Side-chain requirements of a helical minibinder against SarZ

The site on the HTH-type transcriptional regulator SarZ, from Pseudomonadota, posed a problem of mixed chemistry. Its helices and loops placed acidic, basic and hydroxyl-bearing side chains among leucines and a proline, so a binder had to cover nonpolar surface while accommodating groups that would otherwise be solvated by water. All structures here were computed, and every effect on binding was estimated from a model's assessment of the predicted interface, not measured.

The target sequence was: MSNDHLKLDKQLCFPLYAASNLLVKVYRPLLEPLGLTYSQYLVMLVLWERDSVSVGDLGHCLYLDSGTLTPLLKRMENSGFINRRRDSNDERRVLVSLTAKGSEIKELAVNIPNKLSEQLNISDISELRSEIQSLVQSLAKAT

The starting minibinder, of 79 residues, was: HSPEELARLELELEDDLDQMLKYLDQMRQNLDDPATFNFYARKFYALYRAALKRFPRYAEELEEYEGLVQAVERAYARR

Modelled complex:
């Protein structure tokens, strides 16, 4: 009796691993005109929705710890997309806000989700997104 | 380099820096597993050295990330 449940094409882990890596590659030409990496784009998506977010809240939104997020934000600040400042009401908090450059490139991004959807030829993107979101919630609860 | 070429090179550097942060995260998560810790440390240094050769004008930025891995290595050594 073989352990067929251990074959690669029977695993949940492999398609998530592969999709994550391939998605970065697919996004790269779409994000190049904005001057953003994939990780930087995710930060910008949060900030375009709500400006002036604490680093802690940003990490919570993106499932990133401070060891990863702080250097990422430093690079984005040096590139002129964001500012970081201490919260005047709570010096333990650092707030992240958009610069004029960061705000202005939002209009270059508005069609990226549609371009991605067309490129991938996925007919029911909202159902796929909902299932992936549910998986993310289950994984976060288990950690 | 033209302005367009320089912008493209900077984005390629930023991709490498993002990948270095992923390796660092894996190292932090495995402070008590020497085999896994050292696997990701080797991946970090391989990428770092390749990036230094490919992007020499950004050596100061890359050296900041070497400082980050050294801090993680100090945390590992205290365990």
């Amino acid at each position: 009796m073989s352990n067929d449940h251990l074959k690669l094409d029977k695993q949940l882990c492999f398609p998530l691993y592969a999709a994550s890596n391939l998605l970065v590659k697919v996004y790269r030409p779409l994000l190049e005109p904005l001057g953003l990496t994939y990780s930087q784009y995710l930060v910008m998506l949060v900030l375009w929705e709500r400006d002036s977010v604490s680093v802690g809240d940003l990490g919570h939104c993106l499932y990133l710890d401070s060891g990863t997020l702080t250097p990422l934000l430093k690079r984005m600040e040096n590139s002129g997309f964001i500012n970081r400042r201490r919260d005047s009401n709570d010096e333990r908090r650092v707030l992240v806000s958009l610069t004029a450059k960061g705000s202005e490139i939002k209009e270059l991004a508005v069609n990226i989700p549609n371009k991605l959807s067309e490129q991938l030829n996925i007919s029911d993107i909202s159902e796929l997104r909902s299932e992936i979101q549910s998986l993310v919630q289950s994984l976060a609860k288990a950690t | 380099h033209s302005p367009e070429e320089l912008a493209r090179l900077e984005l390629e550097l930023e991709d490498d820096l993002d990948q270095m942060l992923k390796y660092l995260d894996q190292m932090r998560q495995n402070l008590d597993d020497p085999a896994t810790f050292n696997f990701y440390a080797r991946k970090f240094y391989a990428l770092y050295r390749a990036a230094l050769k490919r992007f020499p004008r950004y050596a100061e930025e890359l050296e900041e990330y070497e400082g980050l891995v050294q801090a993680v290595e100090r945390a590992y050594a205290r365990r």

The binder met the target mainly through helix 1, with support from helix 3. Each round was built on and compared with the baseline, the best design up to that point.

Round 1 changed L to Y at position 11, in helix 1, and predicted affinity increased greatly. The leucine had rested against target E32, G35 and L36. Tyrosine kept those contacts and added a hydrogen bond to the backbone of L36, which plausibly fixed the helix more firmly against this loop. Further along, binder D18 and D25 gained hydrogen bonds to target S39 and T68, respectively. Y11 was carried forward.

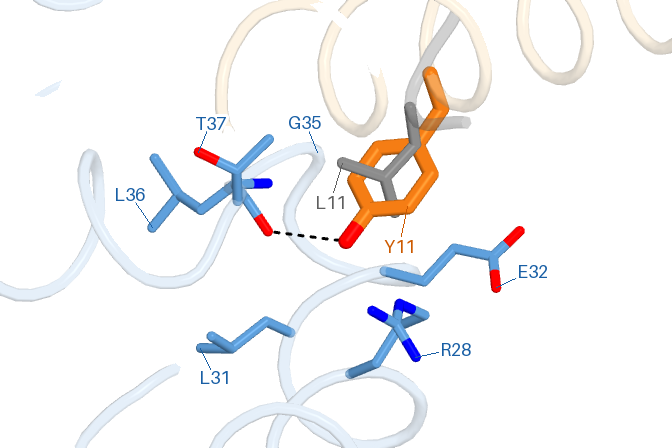
L to Y at position 11, with the old side chain in gray, the new one in orange and target residues, including E32, G35 and L36, in blue. Here and below, any dashes link polar atoms that lie close in one sampled model; the text follows the consensus of the predictions, so the two can differ.

Round 2 combined D to E at position 15 with D to Q at position 25, both in helix 1, and predicted affinity increased. The longer E15 retained the salt bridge to target R28 and also packed against it. Binder D25 had lain close to the like charge of target D65, whereas the neutral glutamine packed against that residue, hydrogen-bonded to the backbone of target Y63 and D65, and kept the bond to T68. Hydrogen bonds from binder D18 to target S39 and from binder R28 to target G67 were lost. Relief of charge repulsion was a reasonable explanation, although neither change was tested alone. Both entered the baseline.

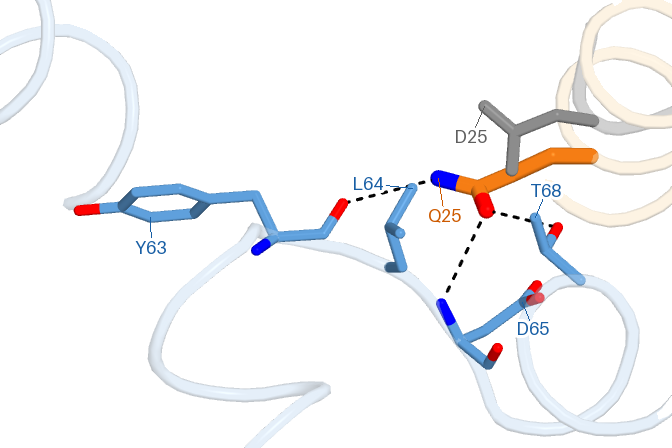
D to Q at position 25, beside target Y63, L64, D65 and T68.

In round 3, R to H at position 28 decreased predicted affinity. This helix 1 arginine had formed a salt bridge with target D65, lain against G67 and hydrogen-bonded to T68. Histidine made only a hydrogen bond to D65. Being shorter and mostly uncharged, it probably could not span the same set of partners, and the arginine was retained.

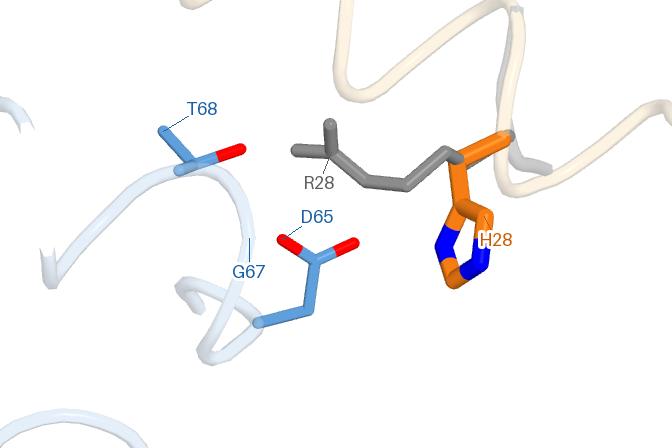
R to H at position 28, with target D65, G67 and T68.

The change in round 4, R to K at position 8, left predicted affinity essentially unchanged. The arginine, early in helix 1, had only grazed target E32, while lysine formed a salt bridge with it. An ion pair at the edge of an interface may gain little over separate solvation of its charges. The lysine was not adopted.

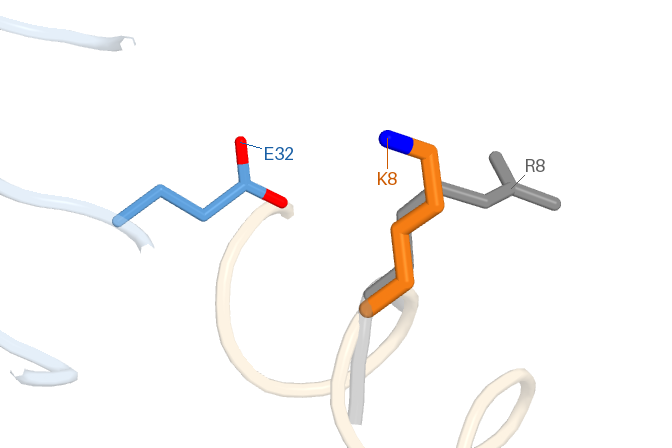
R to K at position 8, near target E32.

Round 5 made the change Y to W at position 65, in helix 3, and predicted affinity decreased. Both rings lay against target R75, so the contacts did not explain the difference. The baseline kept its tyrosine.

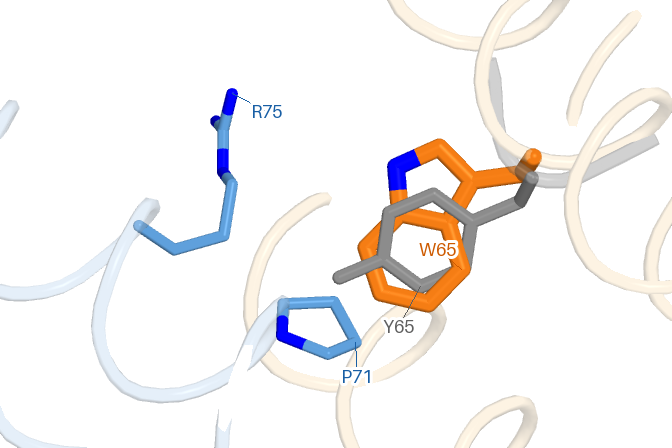
Y to W at position 65, with target P71 and R75.

With Y to K at position 11 in round 6, predicted affinity decreased sharply. The tyrosine had covered target E32, G35, L36 and T37 while bonding to the L36 backbone. The lysine variant could not be placed reliably on the target, so its contacts were unknown. A flexible, charged chain was presumably a poor substitute for the packing surface of tyrosine or leucine, even with an acidic residue nearby.

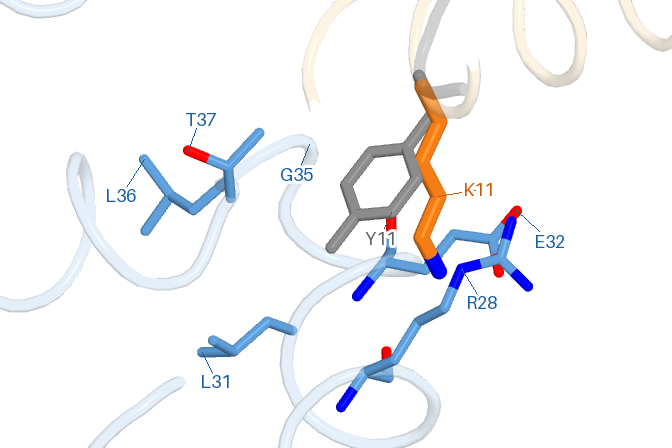
Y to K at position 11, with the variant overlaid on the earlier pose beside target E32, G35, L36 and T37.

Round 7 paired L to Y at position 17 with R to W at position 28, and the result was a large decrease in predicted affinity. In the baseline, L17 of helix 1 had leaned on target R75, and binder R28 had engaged target D65, G67 and T68. No dependable arrangement emerged for the variant. The missing positive charge, the added aromatic bulk or both could have been responsible, and neither change was kept.

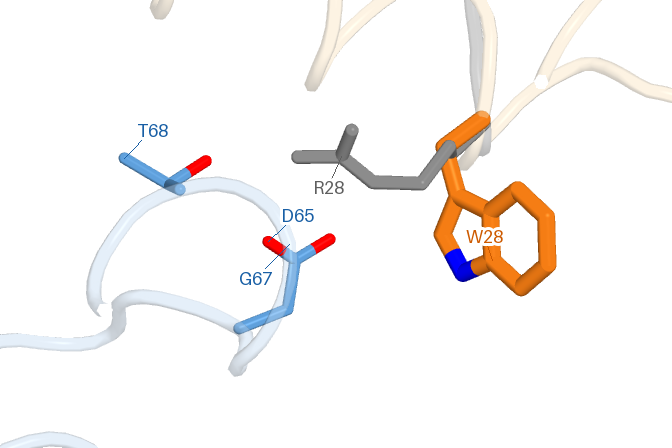
R to W at position 28, with the variant overlaid on the earlier pose beside target D65, G67 and T68.

In round 8, L to W at position 17 and L to I at position 21 together decreased predicted affinity greatly. W17 still contacted target R75, and I21, a helical turn away, kept target P71 and L72 while adding T68. Binder D18 gained a hydrogen bond to target S39, but binder Q25 lost its packing and backbone bond with target D65. A bulky indole or a β-branched side chain may have altered how helix 1 sat, though their effects could not be separated. Both leucines stayed.

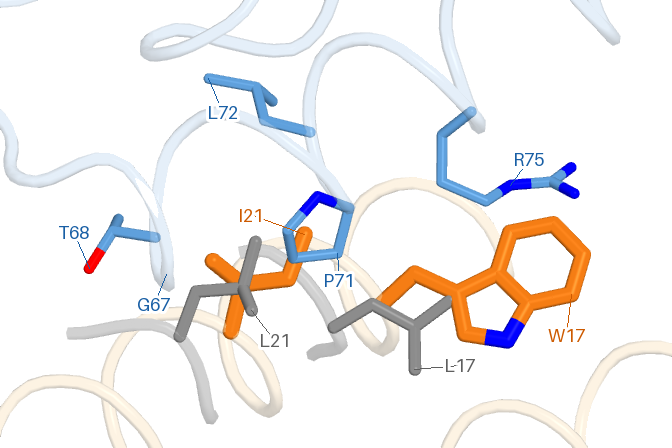
L to W at position 17 and L to I at position 21, with target T68, P71, L72 and R75.

Round 9 introduced R to L at position 28, and predicted affinity decreased steeply. Leucine replaced none of the arginine's interactions with target D65, G67 and T68, and the binder shifted. Its Y11 lost contact with target G35 and L36, while its E4 moved against target P33 and the like-charged E32. These distant effects suggested that the arginine helped to position the whole helix.

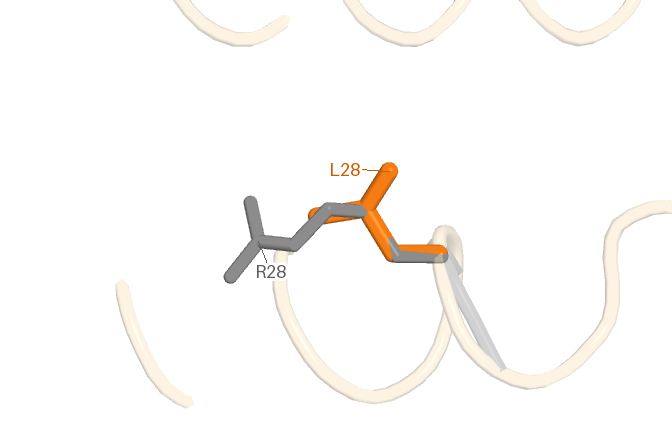
R to L at position 28, with the old binder overlaid on the new pose and no target residue near enough to draw.

Round 10 brought together R to K at position 28 and A to R at position 59, which decreased predicted affinity. Lysine preserved the salt bridge to target D65 but not the contacts with G67 and T68. Binder Q25 also lost its hold on target D65, and binder E14 its packing against target R75. Position 59, in helix 3, had no persistent target contact with either side chain. The lysine was thus the likelier cause, although this pair could not establish that.

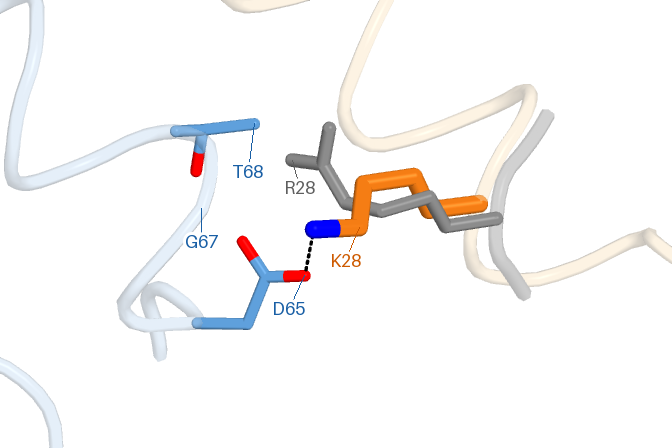
R to K at position 28, with target D65, G67 and T68.

After the change of D to T at position 18 in round 11, predicted affinity decreased. The aspartate, midway along helix 1, had packed against target T37 and hydrogen-bonded to it, whereas threonine found no lasting partner. The binder moved, with the same losses at Y11 and new contacts at E4 as in round 9. The carboxylate therefore appeared to help hold the helix in register, and it was retained.

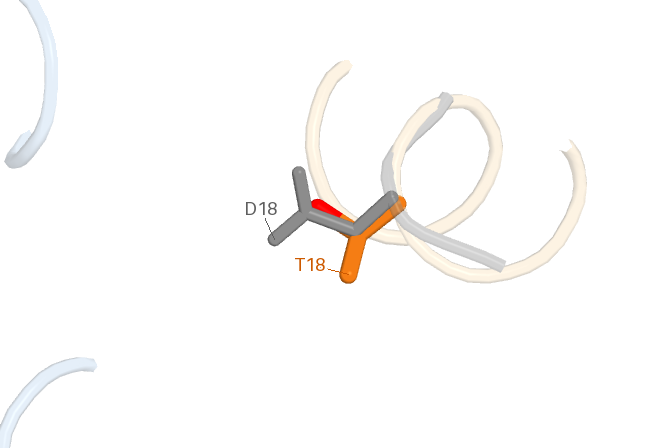
D to T at position 18, with the old binder overlaid on the new pose and no target residue within drawing range.

Round 12 changed E to K at position 61, in helix 3, and predicted affinity decreased markedly. The glutamate had made only marginal contact with target R75, yet the variant had no reliable modelled placement. Direct contacts did not account for so large an effect. One possibility was repulsion between the new positive charge and R75, which would not require the groups to touch.

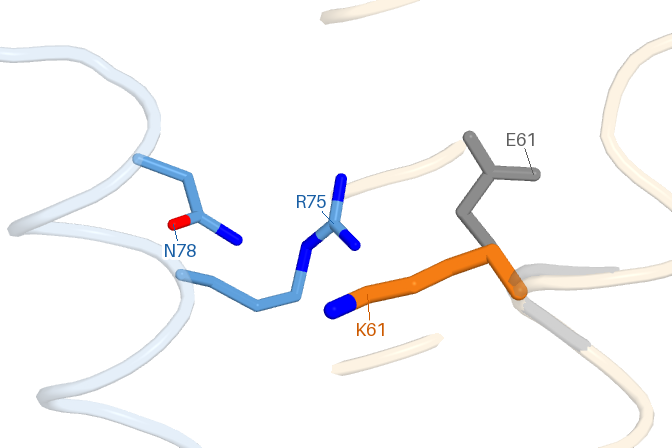
E to K at position 61, with the variant overlaid on the earlier pose beside target R75 and N78.

In round 13, K to L at position 22 increased predicted affinity. This helix 1 position touched the target only lightly, at V24 and S39 with lysine and at L64 and T68 with leucine. Elsewhere, binder D18 gained packing against target S39 and a salt bridge to target R75, and binder Y65 gained a hydrogen bond to that same arginine. The benefit may have been indirect, since removing a positive charge one turn from D18 could have freed its carboxylate for the target. L22 joined the baseline.

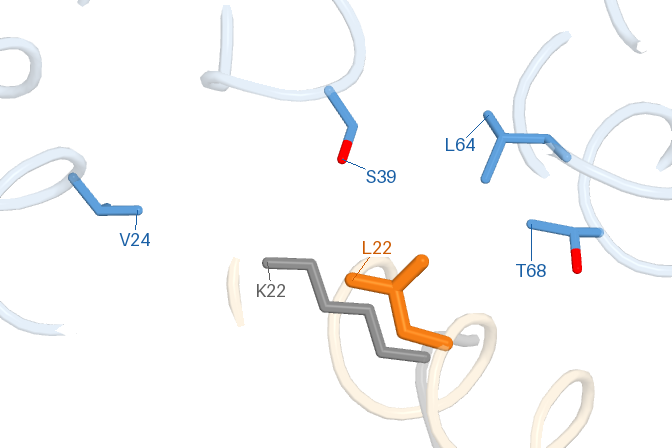
K to L at position 22, among target V24, S39, L64 and T68.

Round 14 tested A to R at position 50, and predicted affinity stayed about level. Neither residue at this helix 2 position made sustained contact with the target, consistent with a location outside the interface. The change was not carried forward.

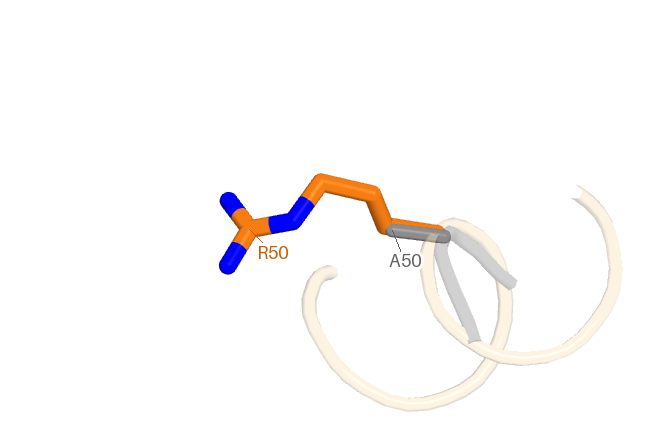
A to R at position 50, with no target residue close enough to show.

With Q to M at position 25 in round 15, predicted affinity was about the same. Methionine kept the packing against target L64 and D65 but gave up the hydrogen bonds to T68 and to the backbone of Y63 and D65. Those bonds may have been worth little after the cost of desolvation, or nonpolar contact may have compensated for them. Either reading fitted the idea that any benefit at this position in round 2 came largely from removing a negative charge. Q25 remained in the baseline.

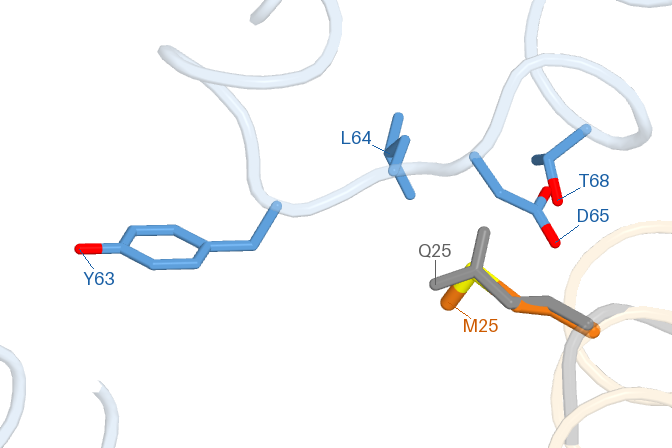
Q to M at position 25, beside target Y63, L64, D65 and T68.

Round 16 made the change R to K at position 28 on its own, and predicted affinity decreased greatly. The salt bridge to target D65 survived, but the contacts with G67 and T68 did not. Positive charge alone was evidently insufficient. Together with the histidine and leucine variants, this pointed to a need for the reach and multiple hydrogen-bond donors of arginine.

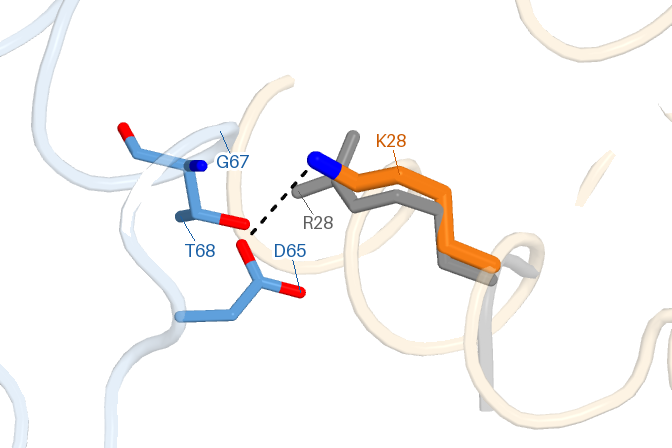
R to K at position 28, shown against target D65, G67 and T68.

In round 17, Y to R at position 11 accompanied Q to T at position 25, and a large decrease in predicted affinity followed. Y11 had spanned target R28, E32 and the loop from G35 to T37, while Q25 had engaged the target loop from Y63 to D65, along with T68. The variant's pose was too uncertain to interpret. Its resemblance to round 6 cast suspicion on the loss of tyrosine, but the short, β-branched threonine could also have contributed.

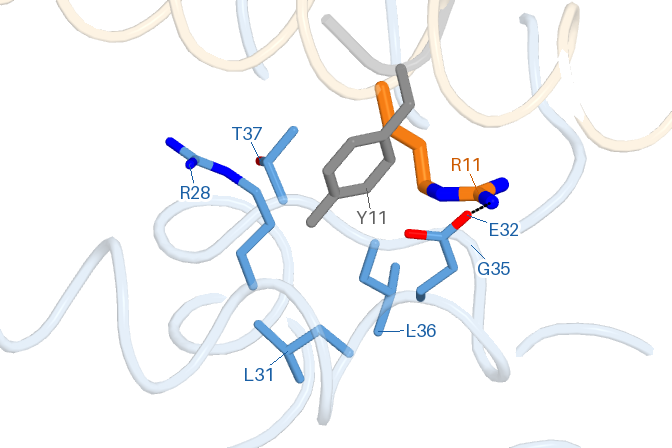
Y to R at position 11, with target R28, E32, G35, L36 and T37.

Round 18 changed D to W at position 18, which strongly decreased predicted affinity. Tryptophan reached target S39, L64, T68 and L72 but forfeited the hydrogen bond to T37 and the salt bridge to R75. Binder Y11 also lost contact with target G35, binder E14 its bond to target Q40, and binder E15 its packing against target R28. The new packing apparently could not repay the lost polar interactions and the disturbance to neighbouring residues.

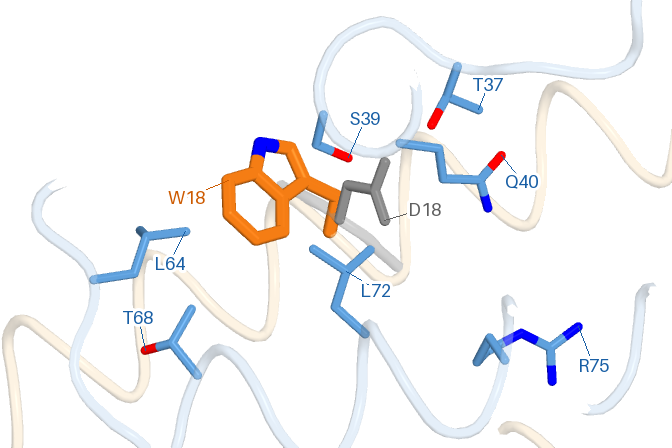
D to W at position 18, among target T37, S39, L64, T68, L72 and R75.

Round 19 combined V to A at position 69 with A to E at position 75, and predicted affinity showed no appreciable change. Neither of these helix 3 positions engaged the target consistently before or after, and the baseline was left as it stood.

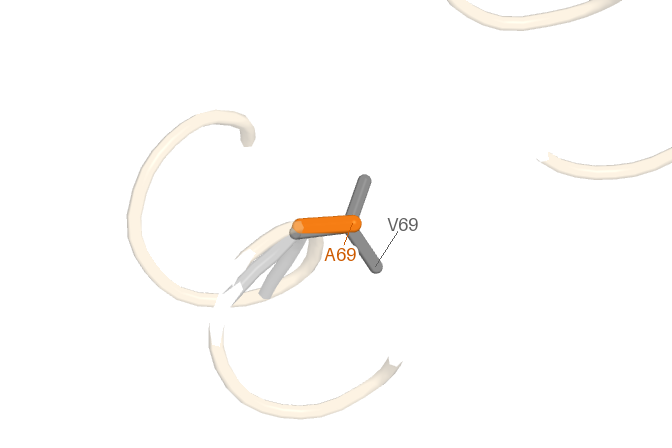
V to A at position 69, with no target residue near enough to appear.

The best design overall was that of round 13. It carried L to Y at position 11, D to E at position 15, K to L at position 22 and D to Q at position 25. Its predicted affinity was far higher than that of the start, and its interface was modelled with confidence.

Its sequence was: HSPEELARLEYELEEDLDQMLLYLQQMRQNLDDPATFNFYARKFYALYRAALKRFPRYAEELEEYEGLVQAVERAYARR

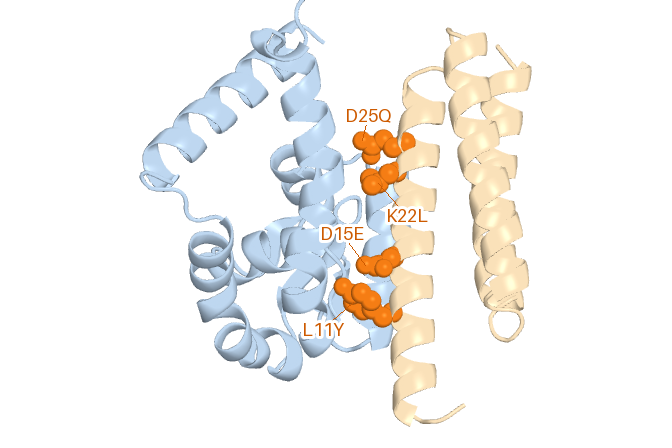
The whole final complex, with the target in pale blue, the binder in pale orange and the side chains that differ from the start as orange spheres.

Taken together, the predictions favored a binder whose first helix was held at three main points: a tyrosine at position 11 covering the target loop around L36 and bonding to its backbone, an aspartate at position 18 meeting target T37, S39 and R75, and an arginine at position 28 spanning target D65, G67 and T68. Between them, binder E14 and E15 paired with target R75 and R28, respectively, while binder L17 and L21 covered target R75, P71 and L72. Position 22 fared better with leucine than lysine, and position 25 accepted either glutamine or methionine, both long and uncharged. From helix 3, Y65 and L68 supported the contact with target R75 and P71.

The predictions disfavored a basic residue at position 11 or 61, threonine or tryptophan at position 18, tryptophan at position 65 and every replacement tried for the arginine at position 28. Aromatic residues at position 17, isoleucine at position 21 and an acid at position 25 were also suspect, though only on the evidence of paired changes. In the models, this site preferred side chains closely matched to its polar groups over those that simply offered more bulk.